# Nanobody edits at a nucleotidyltransferase interface

The target is a nucleotidyltransferase from Flavobacteriaceae.

Target sequence: MENQDIRWKQRFEHYSNALKLLNIAVSIGYEKMDDLQKEGFVQRFEFTHELSWKLMKDYLNYQGNFEINGSRDAIREAFKVGLIQDGEVWMEMIKSRNLSSHTYDEATLRQILESVSQKYIKEFNLFFTKMTSLR

Starting nanobody, numbered sequentially: QVQLQESGGGLVQPGGSLRLSCAASGDTSSIIAWGWYRQSPGKQRELVATIDRYGIKLHVYSVKGRFTISRENAKNAWYLQMNSLKPEDTGVYYCHAALSGFRDSWGQGTQVTVSS

The predicted pose of the binder on its target:
Amino acid sequence: MENQDIRWKQRFEHYSNALKLLNIAVSIGYEKMDDLQKEGFVQRFEFTHELSWKLMKDYLNYQGNFEINGSRDAIREAFKVGLIQDGEVWMEMIKSRNLSSHTYDEATLRQILESVSQKYIKEFNLFFTKMTSLR
Amino acid sequence: QVQLQESGGGLVQPGGSLRLSCAASGDTSSIIAWGWYRQSPGKQRELVATIDRYGIKLHVYSVKGRFTISRENAKNAWYLQMNSLKPEDTGVYYCHAALSGFRDSWGQGTQVTVSS
């Protein structure tokens, strides 16, 4: 029990750092980036997304729920218990994350980065605020 | 807290070079990205170049090939090597540290002027 409280708080620190770096990339804007930099921007999204659902899992384990098997489960349960507000955007992130790992083309990468900049970053920051309140 | 101090600004002719330095003191272990921003007259402060703790570098396209960011971990310092300077590079340059816990630290700024 005490180890699980420490675990989600350590995960939260890593999530917070990844999110800070992602906010920097969003503030630059992908339109000002070359292809290599856009790949780095996508990597920051990928790190932040992975840490977000693992944070959900670690917190839910601390709350006694040990039935979380992957990102979809974590996001569904986090929405159910009120850790996140827009389940549809979070489910869209799963699709974008899968696209980013399978094939690269500029149009797809641009669409992912646009979604990160317009929608996903807002949800990540809301989740940060929620988890800060629970610490 | 993290305190930052820039040096190396000045007046230079077009085509010239300058090297900006940033020295950090205090809780330097909290730094997760090291950067340089600039502010031209009448414009908003913009990123010039940054490198994060994972080695991912970002820079604006207009400085690609001319400016290079580097770090010297042993001295808690980072640098901006500025080559082939143009009048449009004129502005106040700020070193920046992104810190854990959603914090930032900024230097006081150093003037770079590129003119005949």

All structures and effects described here come from computation, not from experiment.

## The CDR2 contacts

Trial 1 makes the edit I56W in CDR2, where the isoleucine only grazes target G40, Q43 and R44. The predicted result is a gain in binding over the starting design. W56 lies against target A25, M33, G40 and R44, although binder L58 loses target A25 and binder H59 loses a hydrogen bond to target Q37. The broad indole probably covers surface that isoleucine cannot reach. This variant becomes the reference, the best design so far, on which further edits are made.

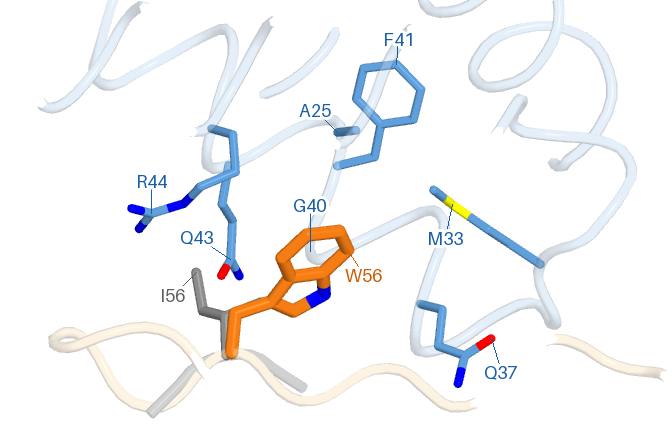
I56W near target A25, M33, G40 and R44, with the old side chain gray, the new one orange and target residues blue. Throughout, dashed lines are the polar contacts of just the one model drawn; the text counts only contacts that most of the models share.

Trial 2 combines H59Q+R103K. Binder H59 in CDR2 has only marginal contact with target Q37, as does binder R103 in CDR3 with target K20. Introducing the pair is predicted to raise binding. Q59 makes a backbone hydrogen bond to target Q37, while K103 stays peripheral. That bond may help, but neither edit is tested alone, and both enter the reference.

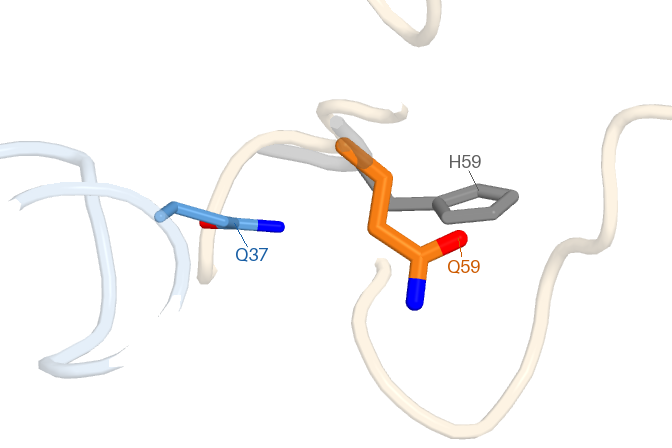
H59Q beside target Q37.

Trial 3 applies the reversion W56I. In the reference, the tryptophan contacts target A25, M33, Q37, G40, F41 and R44. Predicted binding under W56I is impaired. Isoleucine merely brushes target Q43 and R44, and binder L58 loses target M33. This supports the inference that the site needs a large side chain, and W56 stays.

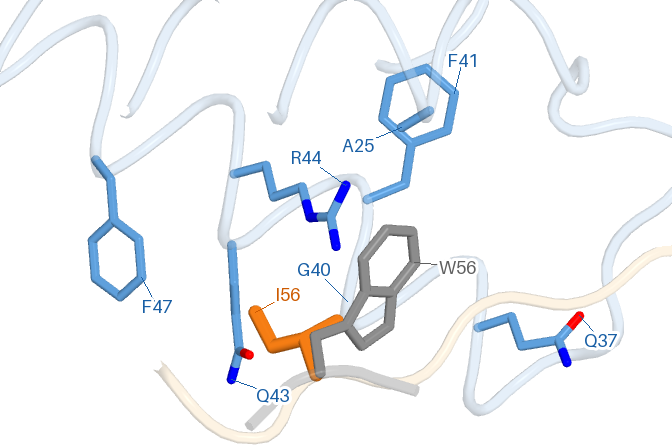
W56I near target A25, Q37, G40, F41 and R44.

Trial 4 tests L58E, replacing a CDR2 leucine that rests on target I28, M33 and Q37. The result is a large loss of predicted binding relative to the reference. E58 keeps only I28. Elsewhere, binder D52 loses its packing against target R44, and binder Y54 loses target F47. A carboxylate is probably costly to bury on this largely nonpolar patch, and the edit is dropped.

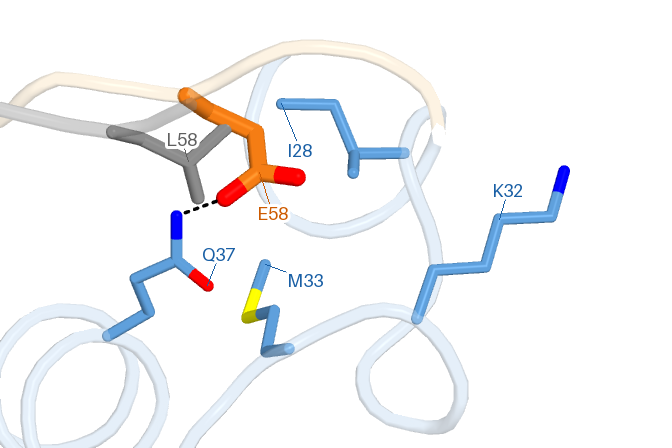
L58E with target I28, K32, M33 and Q37.

Trial 5 examines D52E in CDR2, where the aspartate touches target L21 and R44 and forms a salt bridge with the latter. The edit is expected to lower binding. E52 retains the bridge and L21 but no longer nestles against R44, and binder Y54 loses target L21 and F47. The extra methylene seems to disturb the local fit even with the charge conserved, so D52 is kept.

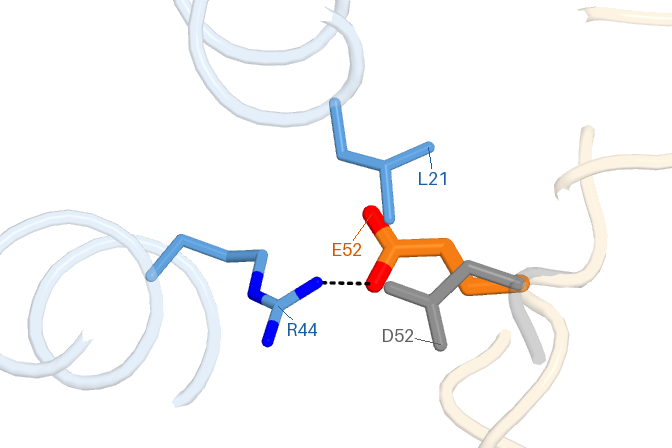
D52E beside target L21 and R44.

## CDR3 and CDR1 along target N17 to I24

Trial 6 makes S100G in CDR3, where the serine lightly touches target N17. Modelled binding under S100G is impaired. Glycine has the same faint contact, so the contacts do not explain the result, though a more flexible loop is one possibility. The serine stays.

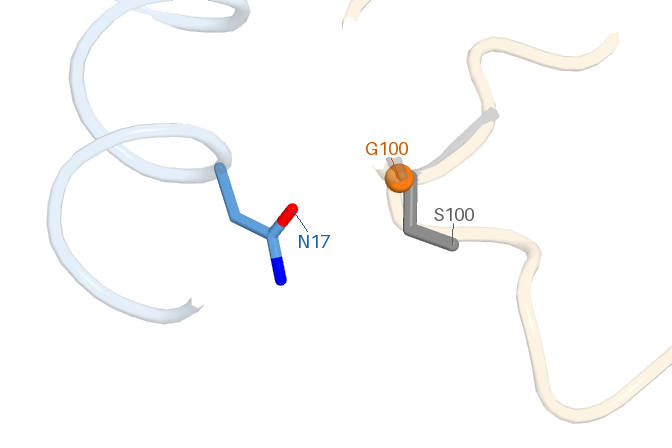
S100G near target N17.

Trial 7 tests A33D in CDR1, at an alanine that just reaches target L21. The computed result is a loss of binding relative to the reference. D33 presses against target L21 and I24, while binder D52 loses its packing against target R44. The added contact puts a charge against hydrocarbon side chains, which probably costs more than it returns. The edit is discarded.

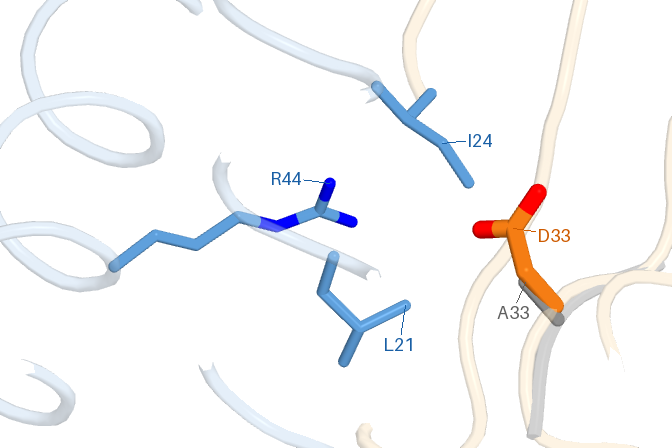
A33D with target L21, I24 and R44.

Trial 8 introduces A98L in CDR3, where the alanine sits against target K20. The edit is predicted to lower binding sharply. The variant cannot be placed reliably on the target, so its contacts are unknown. Leucine may be too large for the available space, and A98 is retained.

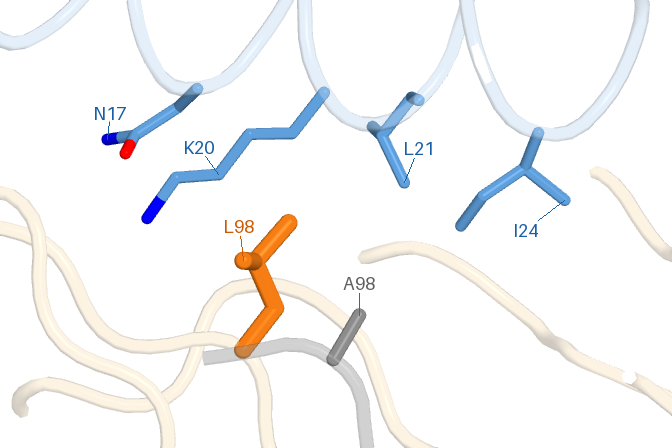
A98L near target N17, K20, L21 and I24.

## Packing and charge across CDR2 and CDR3

Trial 9 combines Y54H+D104G. Binder Y54 in CDR2 contacts target L21 and F47, and binder D104 in CDR3 forms a salt bridge with target K20. Predicted binding under the pair is severely impaired, and no dependable binding arrangement emerges. Histidine offers a smaller, more polar ring, and glycine cannot form the bridge. Either change could be responsible, and neither is kept.

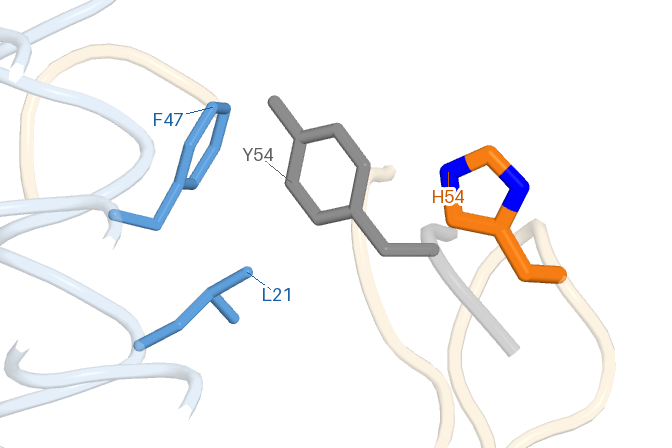
Y54H with target L21 and F47, the variant superposed on the earlier design's pose.

Trial 10 tests W56M, removing the indole that spans target A25, M33, Q37, G40, F41 and R44. The predicted result is a loss of binding relative to the reference. M56 retains only G40. Methionine is hydrophobic, but its narrow, flexible chain apparently cannot substitute for a broad ring. W56 remains.

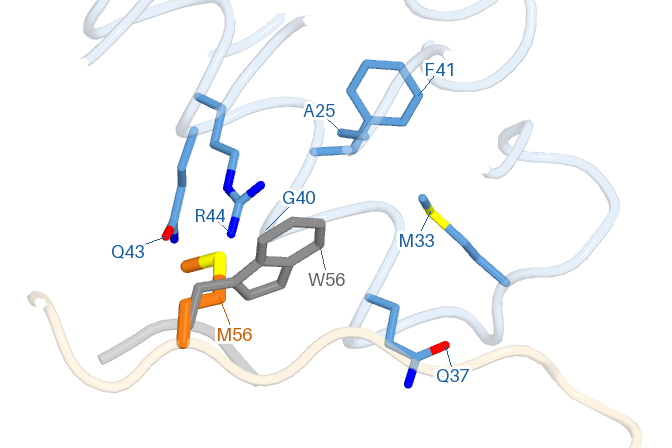
W56M among target A25, M33, Q37, G40, F41 and R44.

Trial 11 makes the single edit D104I, at the aspartate paired with target K20. It is expected to lower binding greatly. The nanobody adopts a different pose, in which I104 meets target F79 and Q85. The shift suggests that the salt bridge helps hold CDR3 in place, and the reference keeps D104.

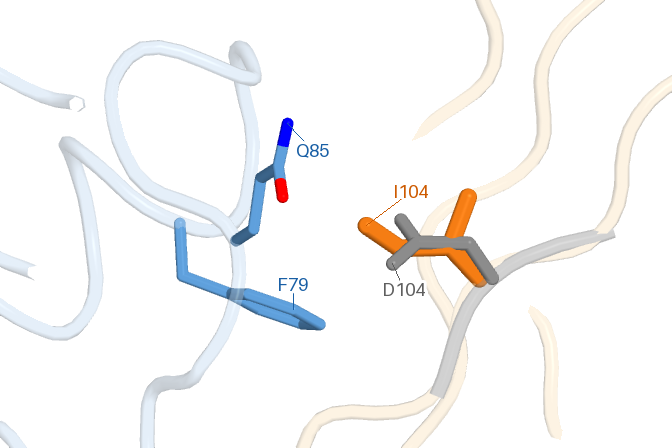
D104I with target F79 and Q85, the old binder superposed on the new pose.

Trial 12 examines L58V, again at the leucine against target I28, M33 and Q37. Predicted binding under L58V is improved. V58 keeps I28 and Q37 but gives up M33, so added contact at this position does not explain the gain. A compact side chain that remains nonpolar, unlike glutamate, may fit better beside binder W56. V58 joins the reference.

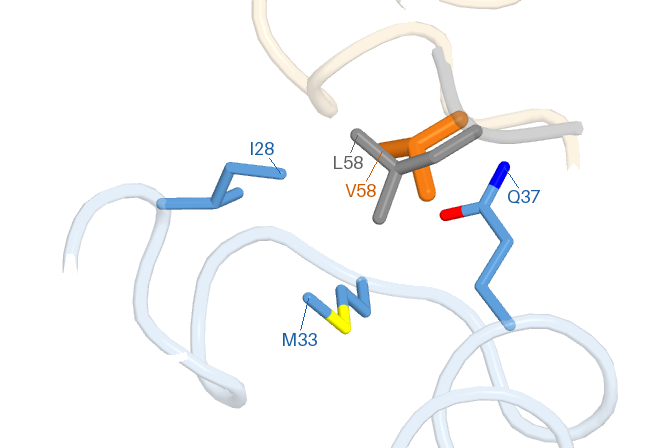
L58V with target I28, M33 and Q37.

Trial 13 combines V58P+F102L. Binder V58 touches target I28 and Q37, while binder F102 in CDR3 lies on target S16, L19, K20 and F128. The result is a large loss of computed binding relative to the reference. P58 keeps the valine's contacts, and L102 loses only S16. Elsewhere, binder Y54 loses target F47, and the framework loses both the backbone hydrogen bond from binder Y61 to target K32 and the salt bridge from binder K64 to target D34. Proline may distort the neighbouring backbone, or leucine may fill its site less well. The two effects are not separated, and both edits are dropped.

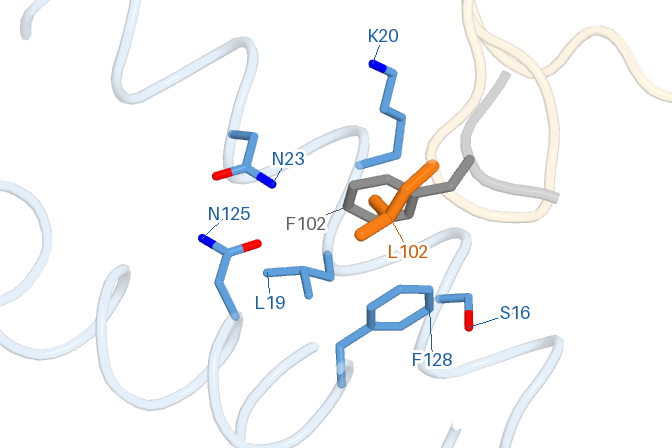
F102L near target S16, L19, K20 and F128.

Trial 14 tests A98M, at the CDR3 alanine against target K20. The edit is predicted to lower binding sharply, and the position of the nanobody becomes uncertain. Flexible methionine fares as poorly as branched leucine, which points to size as the likely limit. A98 stays.

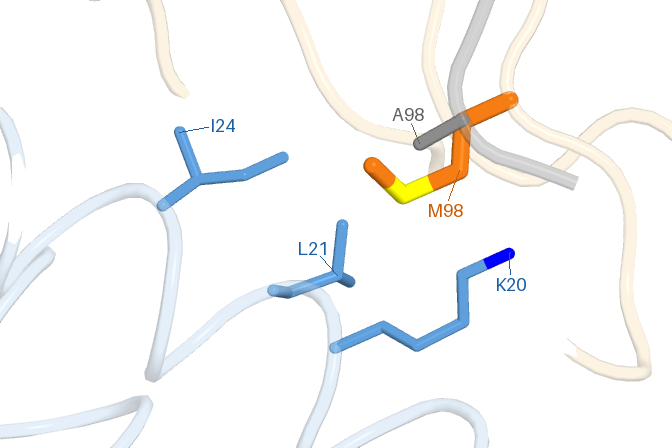
A98M near target K20, L21 and I24.

## Positions across the three CDRs

Trial 15 makes S30D in CDR1, where the serine has no consistent contact with the target. Predicted binding under S30D is essentially preserved. D30 also stays clear of the target, which probably explains why the charge is tolerated. Binder S100 gains a hydrogen bond to target N17 without evident benefit, and the edit is not carried forward.

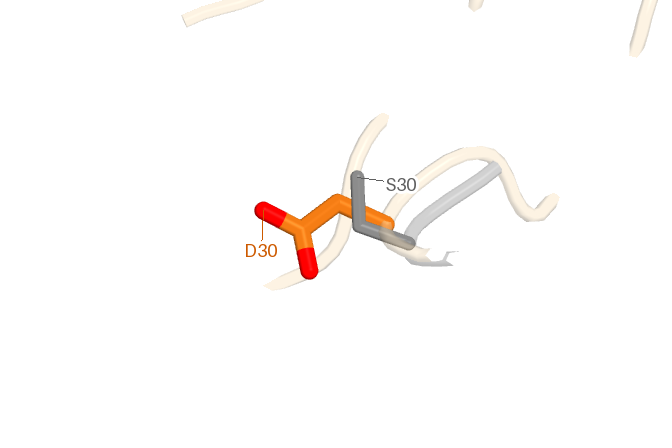
S30D, with no target residue close enough to draw.

Trial 16 repeats W56M, now with V58 present. Here the tryptophan contacts target A25, M33, Q37, G40, F41 and R44 and also donates a hydrogen bond to the backbone of Q37. The predicted result is a large loss of binding relative to the reference. M56 reaches only G40 and R44, and binder Y61 no longer rests against target K32. Methionine cannot replace the indole's hydrogen bond, which may be why the cost exceeds that in trial 10. W56 is retained.

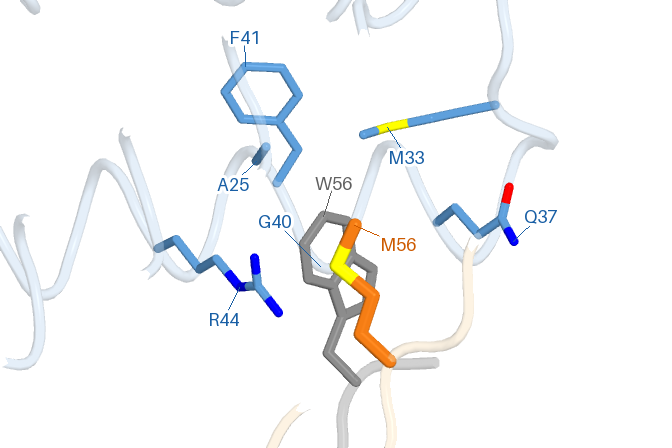
W56M among target A25, M33, Q37, G40, F41 and R44.

Trial 17 combines Q59D+F102Q. Binder Q59 now only skims target Q37, while binder F102 covers target S16, L19, K20 and F128. Introducing the pair is expected to lower binding. D59 hydrogen-bonds to target Q37, and Q102 trades the ring's packing for a backbone hydrogen bond to target K20. Binder L99 and S100 gain hydrogen bonds to target K20 and N17, respectively, while binder Y61 loses its backbone bond to target K32. The new polar contacts may not repay the lost aromatic packing, although neither edit is isolated. Both are discarded.

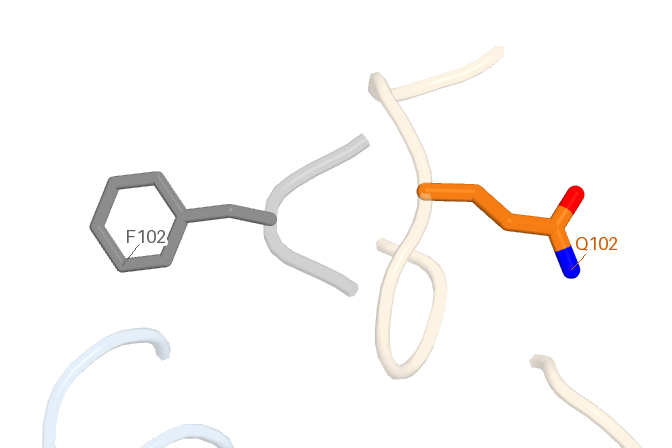
F102Q, with the old binder superposed on the new pose and no target residue close enough to draw.

## What the target wants from a binder

The best design is the variant from trial 12, which carries I56W+L58V+H59Q+R103K. Its interface is modelled with confidence, and its predicted binding is far better than that of the starting nanobody.

Final sequence: QVQLQESGGGLVQPGGSLRLSCAASGDTSSIIAWGWYRQSPGKQRELVATIDRYGWKVQVYSVKGRFTISRENAKNAWYLQMNSLKPEDTGVYYCHAALSGFKDSWGQGTQVTVSS

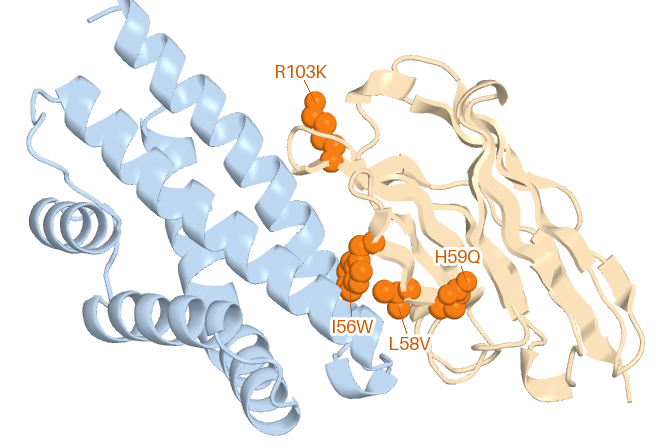
The final complex, with the target pale blue, the binder pale orange and the side chains that differ from the start as orange spheres.

In CDR2, the predictions favor tryptophan at binder position 56, covering the target surface around A25, M33, G40 and F41 and hydrogen-bonding to the backbone of Q37. Position 58 suits a compact nonpolar residue against target I28, with valine preferred to leucine. Position 52 suits aspartate, the shorter acid, opposite target R44.

In CDR3, the predictions favor alanine at 98 and aspartate at 104, both against target K20, and serine over glycine at 100. Binder Y54 and F102 appear worth keeping as aromatic contacts, though each is changed only alongside another edit. Binder I32 and framework L47, V60, Y61 and K64 also contact the target but remain untested.

The predictions disfavor smaller side chains at binder position 56, bulk at 98, a longer acid at 52, loss of the acid at 104, and carboxylates at 33 or 58, where they meet nonpolar target residues.